# Mutating an antibody Fv against an HNH domain protein

The starting design is an antibody Fv that sits across loops and neighbouring helices of its target, an HNH domain-containing protein from Pseudomonadota.

Target sequence: MSQSFLPPDTPQFRRLWEAQEGLCALCGKPMPASRAEMDHATLWKKWRPTYDHIIALARGGPDHESNLQLAHALCNKRKGMG

Starting design: VH: QVQLQESGPGLVKPSETLSLTCTVSGFSLSGYLLHWVRQAPGKGLEWLGVISDSGSAYYNTPFTSRLTISVDTSKNQFSLKLSSVTAADTAVYYCARSTLSSLDHWGQGTLVTVSS VL: EIVLTQSPDFQSVTPKEKVTITCRASQSVWRQFHWYQQKPDQSPKLLIKHANRLQSGIPSRFSGSGSGTDFTLTINSLEAEDAATYYCQQSLNGLATFGQGTKLEIK

Predicted structure:
């Protein structure tokens, strides 16, 4: 299985993941911890954890860990659409 | 151990600038955002704005022309300046910190009265 | 421009009863939604974060539910110390809007 589908293994990612108990900040449902938890790549791309700026950079939000949360890729995209 | 404390003059004259300081301790600034919230007597809570330890601030829309929030990390202090005040700005002013957007610790608040 | 509307504005309640407070958002705030308690002459205190997560140190008689636009705070078996004003708050996109408050008094 390709490692290119794994989430970042950084201290920042792990801190957010732990603080959120592995749950999406937007919808509150579990995020997969690795590609292996999804049946195929399309599901992984949809549900994988992604960084979300709490206050958007375009609105002057800081590009800083205190302004980050984790959300499903799809939830993050849908928040941006509406 | 986490502490936030507001301080500043309790009385401000109309048309002048309201200035407050929030002094914080018991946590690392780099992990949190600081918010200012006010409450007029007998009224609800009104969010004013938020700042990071890097000094990036974001303000509630009605206040963008009058409000400045700043930080001095060497003193663990956040400041609020609200210009051109009127009686409508009479309120208890709170500072509060957030992680993941919830305001988990609040200061005790300080009453500021705008009066002639 | 998100408006939060709480219901009721005021409620007189009996100890040991179950109390339900609602808050409706004018548009979806997902689960970026929190509840606060404010006792007279005190600062607000976080009760529930992200719709249903109990804050550390808050008694288990408090619970929250909902997502999107409709949210509920429940107090199971009300105690006298729960007489307070309760505020809902949304935090979508880092913005903050509070509801108008719900005042609970003990009969």
């Amino acid at each position: 299985m390709s490692q290119s589908f794994l989430p970042p293994d950084t201290p920042q990612f792990r801190r957010l993941w732990e603080a959120q108990e592995g749950l999406c900040a937007l919808c509150g449902k579990p995020m997969p911890a690795s590609r292996a938890e999804m049946d195929h790549a399309t599901l992984w791309k949809k549900w994988r954890p992604t960084y979300d700026h709490i206050i958007a950079l375009a609105r002057g939000g800081p590009d800083h860990e205190s302004n980050l949360q984790l959300a499903h890729a799809l939830c993050n995209k849908r928040k941006g659409m509406g | 151990q986490v502490q936030l404390q507001e301080s500043g003059p309790g009385l401000v004259k109309p048309s002048e600038t309201l200035s407050l300081t929030c002094t914080v301790s018991g946590f690392s600034l780099s992990g949190y955002l600081l918010h200012w919230v006010r409450q007029a007597p007998g009224k609800g809570l009104e969010w004013l704005g938020v700042i990071s330890d890097s000094g990036s601030a974001y303000y509630n829309t009605p206040f963008t022309s009058r409000l400045t929030i700043s930080v001095d990390t060497s003193k663990n202090q956040f400041s609020l300046k609200l210009s051109s005040v009127t009686a409508a700005d009479t309120a208890v002013y709170y500072c509060a910190r957030s992680t993941l957007s919830s305001l988990d610790h609040w200061g005790q608040g300080t009453l500021v009265t705008v009066s002639s | 421009e998100i408006v939060l509307t709480q219901s009721p504005d005021f409620q007189s309640v009996t100890p040991k009863e179950k109390v339900t407070i609602t808050c409706r958002a004018s548009q979806s705030v997902w689960r970026q939604f929190h509840w606060y308690q404010q006792k007279p002459d005190q600062s607000p205190k976080l009760l529930i974060k992200h719709a249903n997560r109990l804050q550390s140190g808050i008694p288990s008689r408090f619970s929250g539910s909902g997502s999107g636009t409709d949210f509920t705070l429940t107090i199971n078996s009300l105690e006298a110390e729960d007489a307070a004003t309760y505020y809902c708050q949304q935090s979508l996109n880092g913005l903050a809007t509070f509801g108008q408050g719900t005042k609970l008094e003990i009969k």

All structures and outcomes here come from a structural model, so they are plausible predictions that no experiment has checked. Numbering is sequential along each chain. Binder residues are marked VH or VL, and unmarked residues are the target's.

VH S52 and VH S56 rest against P62, VH L33 against S66, and VH Y58 against I55 and R59, while VH L100 meets A19, Q20 and Q69. VL W30 covers L26, C27, C75 and R78, and VL L92 touches K79. VL R31, VL Q32 and VL G94 hydrogen-bond to the backbone of L26, A25 and I54, respectively.

1. What do VH S52A and VL L95E do to the starting design? Prediction: The mutant ranks better, and both mutations are kept. In CDR-L3, leucine only grazes R59, whereas glutamate forms a salt bridge with it. In CDR-H2, alanine meets P62 as serine does. The charge pairing is the likelier explanation, though neither mutation is tested alone.

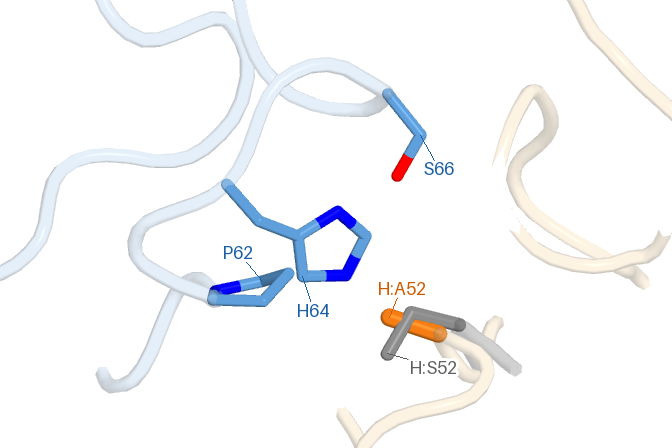
VH S52A, with the old side chain in gray, the new one in orange, and target residues P62, H64 and S66 in blue. In every panel, a dashed line is a polar contact in that particular model; the text goes by what most predictions agree on, which may be fewer bonds.

2. What follows from adding VH A52F and VH S101T? Prediction: Binding is predicted to tighten, and both are carried forward. Alanine reaches only P62, but the phenylalanine ring also spans I55, S66 and N67. In CDR-H3, threonine's extra methyl group suits I54, turning a faint contact into a steady one. Both probably bury more nonpolar surface.

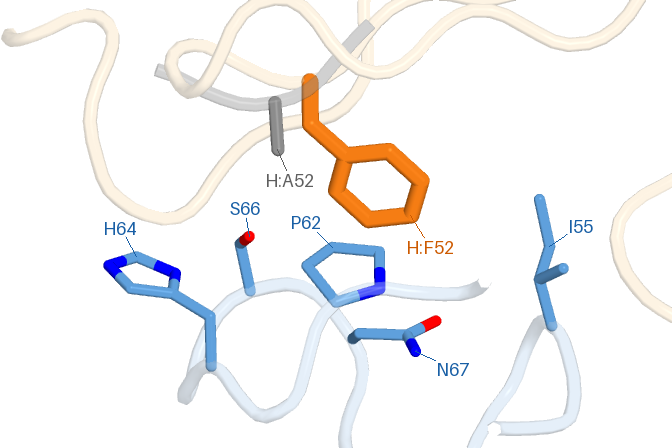
VH A52F with target residues I55, P62, S66 and N67.

3. How does the design respond to VH G31L and VH D53S? Prediction: It ranks better and becomes the best design so far. Leucine gives CDR-H1 a side chain to lay against E65, while serine gives up the aspartate's marginal contacts with H64 and S66. The added contact may help, as may removing a negative charge near this acidic spot.

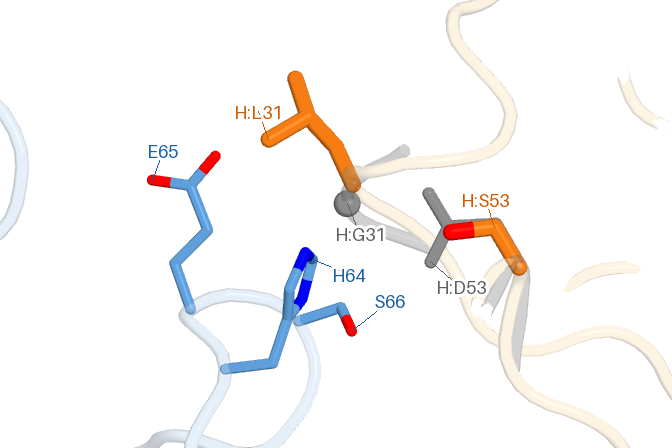
VH G31L and VH D53S with target residues H64, E65 and S66.

4. What about VL Q32H with VL R53S? Prediction: This mutant ranks far worse and is dropped. Histidine loses the glutamine's hydrogen bond to the A25 backbone. In CDR-L2, arginine bonds to the A19 backbone, lies along Q20 and forms a salt bridge with E21, and serine does none of this. The bond from VL G94 to I54 also disappears, so the cost probably reflects several lost polar anchors.

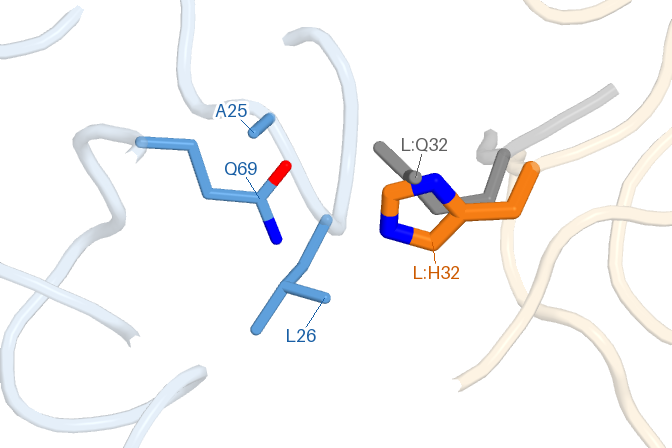
VL Q32H with target residues A25, L26 and Q69.

5. How do VH Y58F and VL W30L fare? Prediction: Weaker binding is expected, and neither is kept. Phenylalanine stays against I55 and G60 but lacks the hydroxyl that bonds to the backbone of G60 and G61. In CDR-L1, tryptophan spreads over L26, C27, C75, R78 and K79, while leucine reaches only L26. That shrunken footprint is a plausible cause, although the two effects cannot be separated.

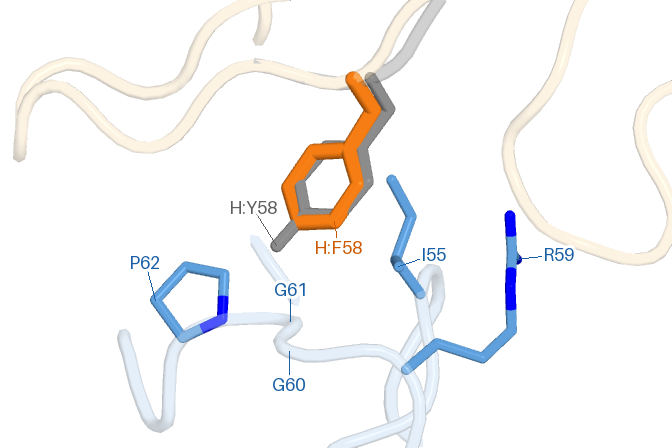
VH Y58F with target residues I55, G60 and G61.

6. What happens with VL H50K and VL G94L? Prediction: The pair ranks far worse and is discarded. Beforehand, the histidine only brushes A25, and the glycine makes a backbone-to-backbone hydrogen bond with I54. The mutant cannot be placed reliably on the target, so there are no new contacts to explain the result. A side chain may hinder the close backbone approach that glycine allows.

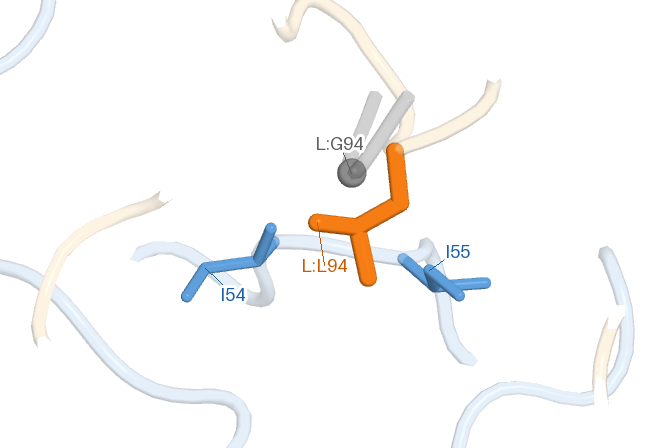
VL G94L with target residues I54 and I55.

7. And if VL G94L is paired with VL R31M? Prediction: This also ranks far worse, leaving the best design so far unchanged. Methionine preserves the backbone bond to L26, though it loses touch with G28. VL L94 lies against I54 and I55 without the glycine's hydrogen bond, and the bonds from VL N93 to R59 and VH Y58 to G61 vanish too. Two large setbacks sharing VL G94L suggest that bulk here disturbs the seating of CDR-L3.

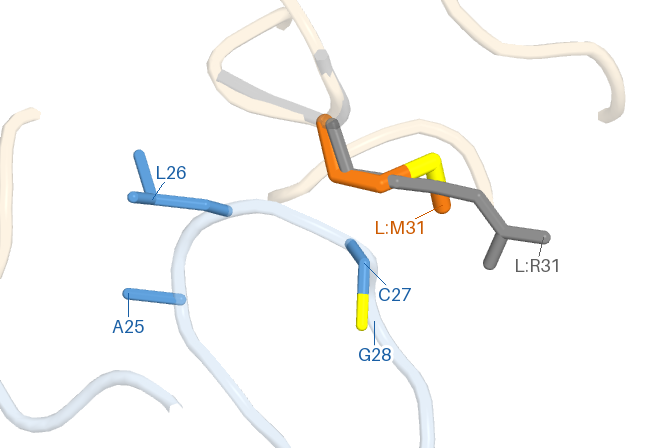
VL R31M with target residues L26, C27 and G28.

8. Where do VH L31M and VH S54R leave the design? Prediction: It ranks worse, so both are set aside. Methionine meets E65 as leucine does, and arginine trades the serine's glancing contact with P62 for one with H64. Elsewhere, VL R53 loses contact with Q20. These small shifts do not clearly explain the decline.

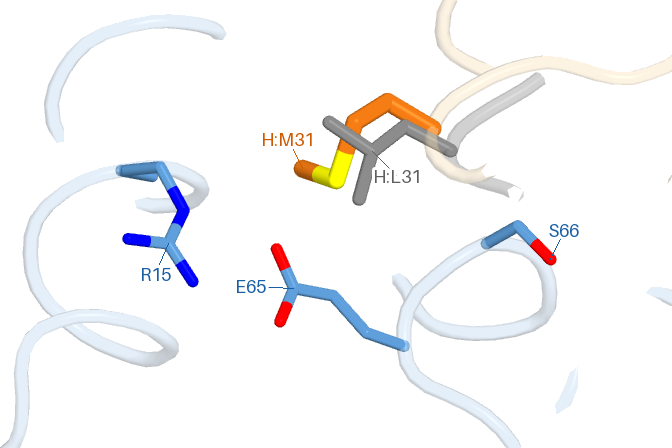
VH L31M with target residues R15, E65 and S66.

9. What is the effect of VL L92H and VL G94I? Prediction: The mutant is predicted to bind far more weakly and is not kept. The original residues contact K79 and the I54 backbone, but no dependable bound arrangement emerges for their replacements. The result fits a need for glycine at VL position 94, although the histidine may contribute.

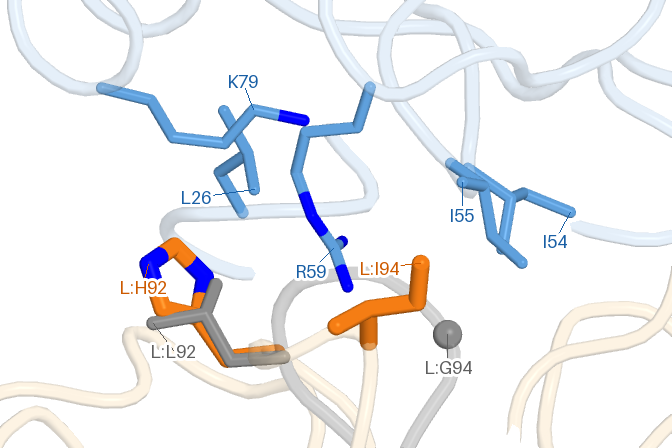
VL G94I and VL L92H laid onto the earlier design's pose, with target residues L26, I54, I55, R59 and K79.

10. How do VH L100A and VL R31K compare with the best design so far? Prediction: They rank worse and are dropped. Alanine scarcely reaches A19 and Q20 and loses the leucine's contact with Q69. Lysine retains the L26 backbone bond and the C27 contact, but not the one with G28. Both side chains are smaller, and the lost coverage may outweigh new contacts of VH L31 with R15 and VH S56 with P62.

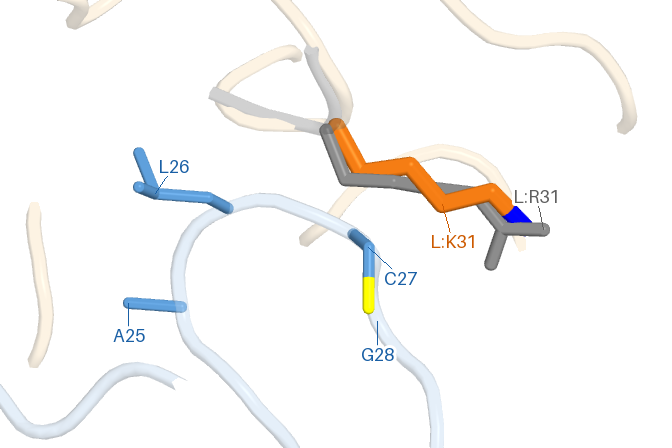
VL R31K with target residues L26, C27 and G28.

11. What comes of VH S56L with VL R53W? Prediction: Modelled binding weakens, and neither is retained. Leucine settles against P62, and tryptophan still lies along Q20 and E21, but the arginine's salt bridge and its bond to A19 are gone. VH contacts with E65 and G60 also lapse. The E21 site seems to reward charge and hydrogen bonding more than bulk.

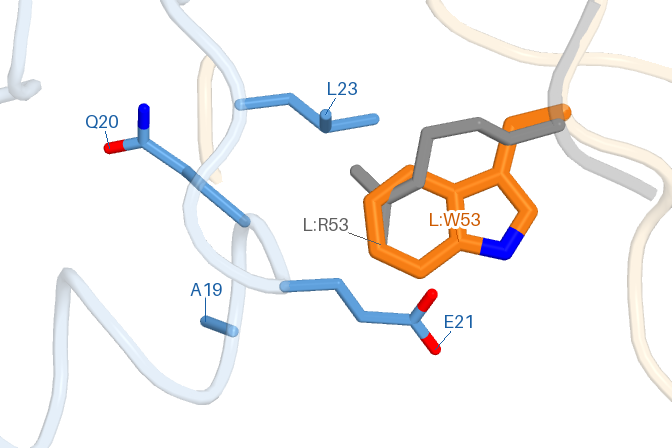
VL R53W with target residues A19, Q20 and E21.

12. What if the mutations are VH Y58S and VL H50V? Prediction: The mutant ranks worse and is set aside. Serine hardly reaches I55 and loses the tyrosine's bonds to G60 and G61, while valine gives up a faint contact with A25. The bonds from VL R53 to A19 and VL N93 to R59 are also lost, so the cost may lie partly beyond the mutated positions.

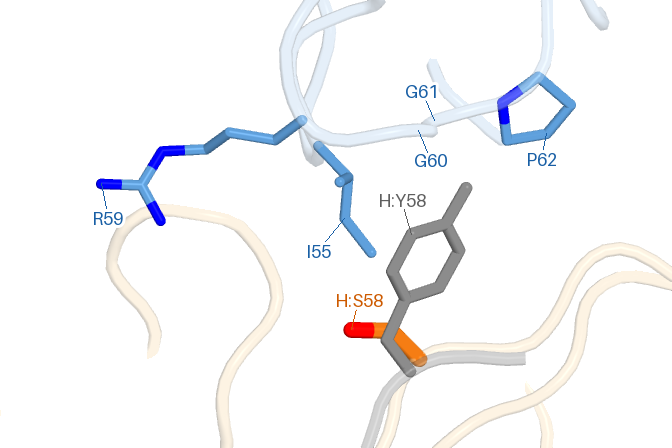
VH Y58S with target residues I55, G60 and G61.

13. How does VH Y32T combine with VL L92I? Prediction: The mutant ranks about the same, and the best design so far stays. Threonine, like tyrosine, only skims S66. Isoleucine sits loosely near L26, I54 and K79, where leucine rests steadily on K79. VL W30 also loses K79, but VL Q32 gains a hydrogen bond to Q69, so small gains and losses may cancel.

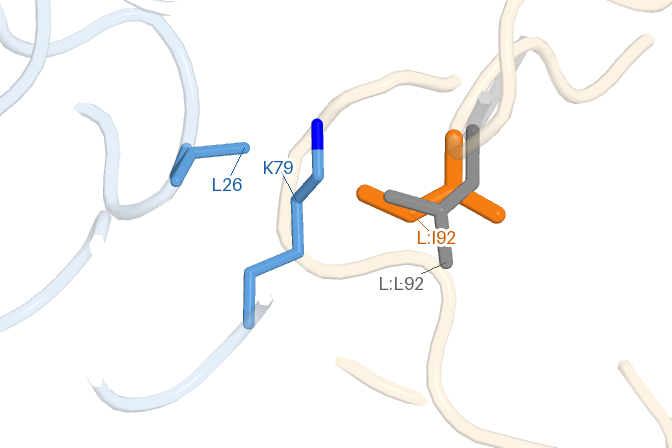
VL L92I with target residues L26 and K79.

14. What do VH F52S and VL W30L do together? Prediction: Far weaker binding is predicted, and both are rejected. Without the two aromatic rings, serine holds only P62 and leucine only L26. VH Y58 also loses its bonds to G60 and G61. The fall is larger than in mutant 5, which shares VL W30L, suggesting that the phenylalanine matters in its own right.

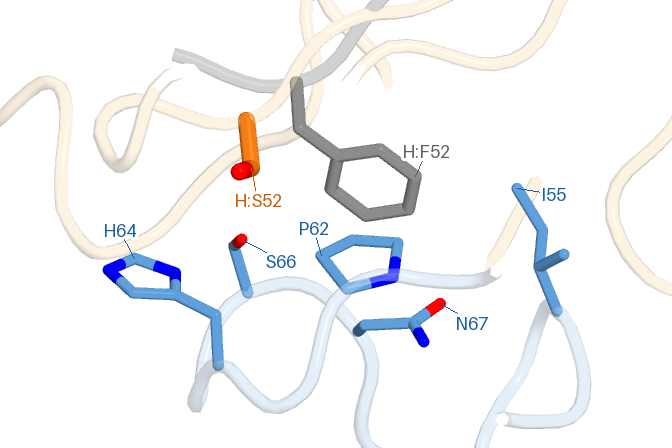
VH F52S with target residues I55, P62, S66 and N67.

15. How does VH F52Q fare alongside VL L92W? Prediction: The pair ranks far worse and is not adopted. Glutamine keeps P62 and hydrogen-bonds to H64 and S66, but loses the ring's contacts with I55 and N67. The new tryptophan covers L26 and K79, while VL W30 loses K79. VL E95 regains its salt bridge with R59, which is absent from the best design so far. Polar gains apparently fail to offset the lost ring, possible crowding between the tryptophans, or both.

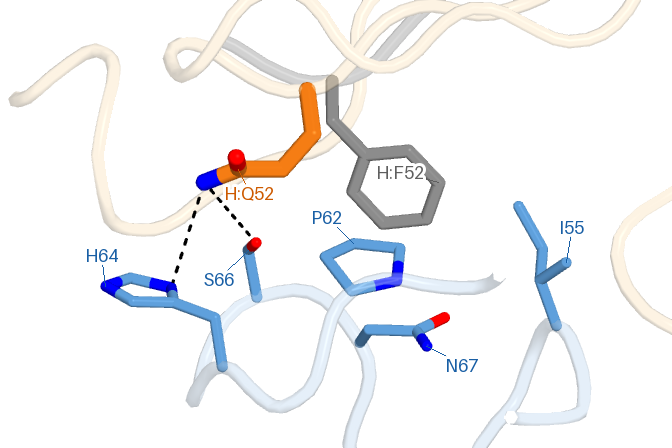
VH F52Q with target residues I55, P62, H64, S66 and N67.

16. What results from VH Y58T and VL L92V? Prediction: Computed binding is essentially unchanged, and the mutant is not kept. Threonine only grazes I55 and R59 and makes neither of the tyrosine's hydrogen bonds, while VL V92 bonds to K79 through its backbone. Either that new bond compensates, or the tyrosine matters less than its contacts suggest.

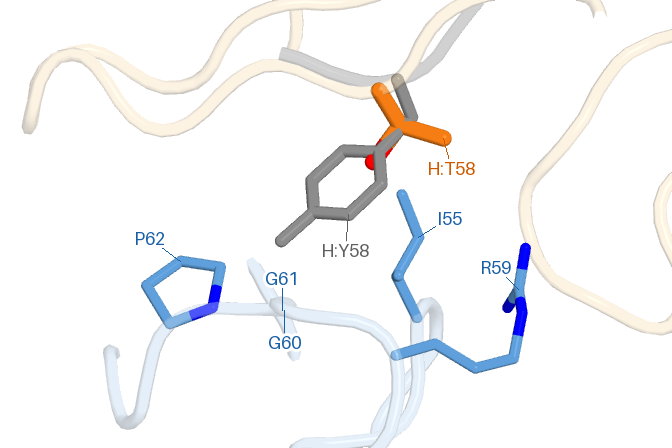
VH Y58T with target residues I55, R59, G60 and G61.

The best design overall is mutant 3, carrying VH G31L, VH S52F, VH D53S, VH S101T and VL L95E. It ranks far better than the start, and its interface is predicted with confidence.

Final design: VH: QVQLQESGPGLVKPSETLSLTCTVSGFSLSLYLLHWVRQAPGKGLEWLGVIFSSGSAYYNTPFTSRLTISVDTSKNQFSLKLSSVTAADTAVYYCARSTLTSLDHWGQGTLVTVSS VL: EIVLTQSPDFQSVTPKEKVTITCRASQSVWRQFHWYQQKPDQSPKLLIKHANRLQSGIPSRFSGSGSGTDFTLTINSLEAEDAATYYCQQSLNGEATFGQGTKLEIK

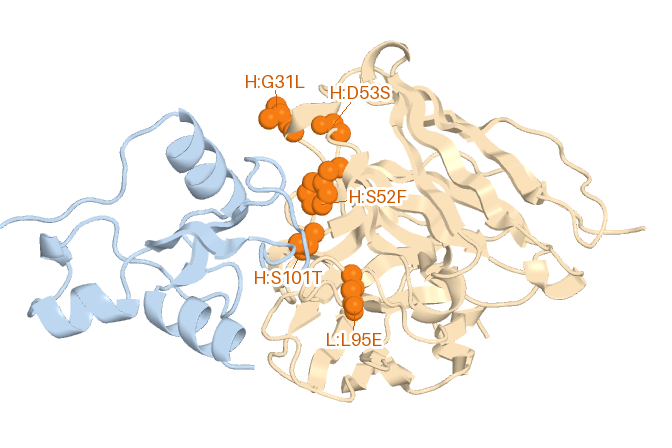
The final complex, with the target in pale blue, the binder in pale orange, and side chains that differ from the start as orange spheres.

Against this target, the predictions favor two broad aromatic contacts: VH F52 over I55, P62, S66 and N67, and VL W30 across L26, C27 and the helix bearing C75, R78 and K79. Around these, they favor nonpolar surface from VH L31, VH L100 and VH T101, and a positive hydrogen-bond donor, VL R53, beside A19 and E21. The target's exposed backbone is met by VL R31, VL Q32 and VL G94. Because the mutations come in pairs, each of these preferences is an inference.

There appears to be some freedom at VH positions 32 and 58, where threonine is tolerated, and at VL position 92 among leucine, isoleucine and valine. The predictions argue against replacing either main aromatic with a smaller side chain, trimming VH L100, removing the charge of VL R53, and putting a bulky residue in place of VL G94.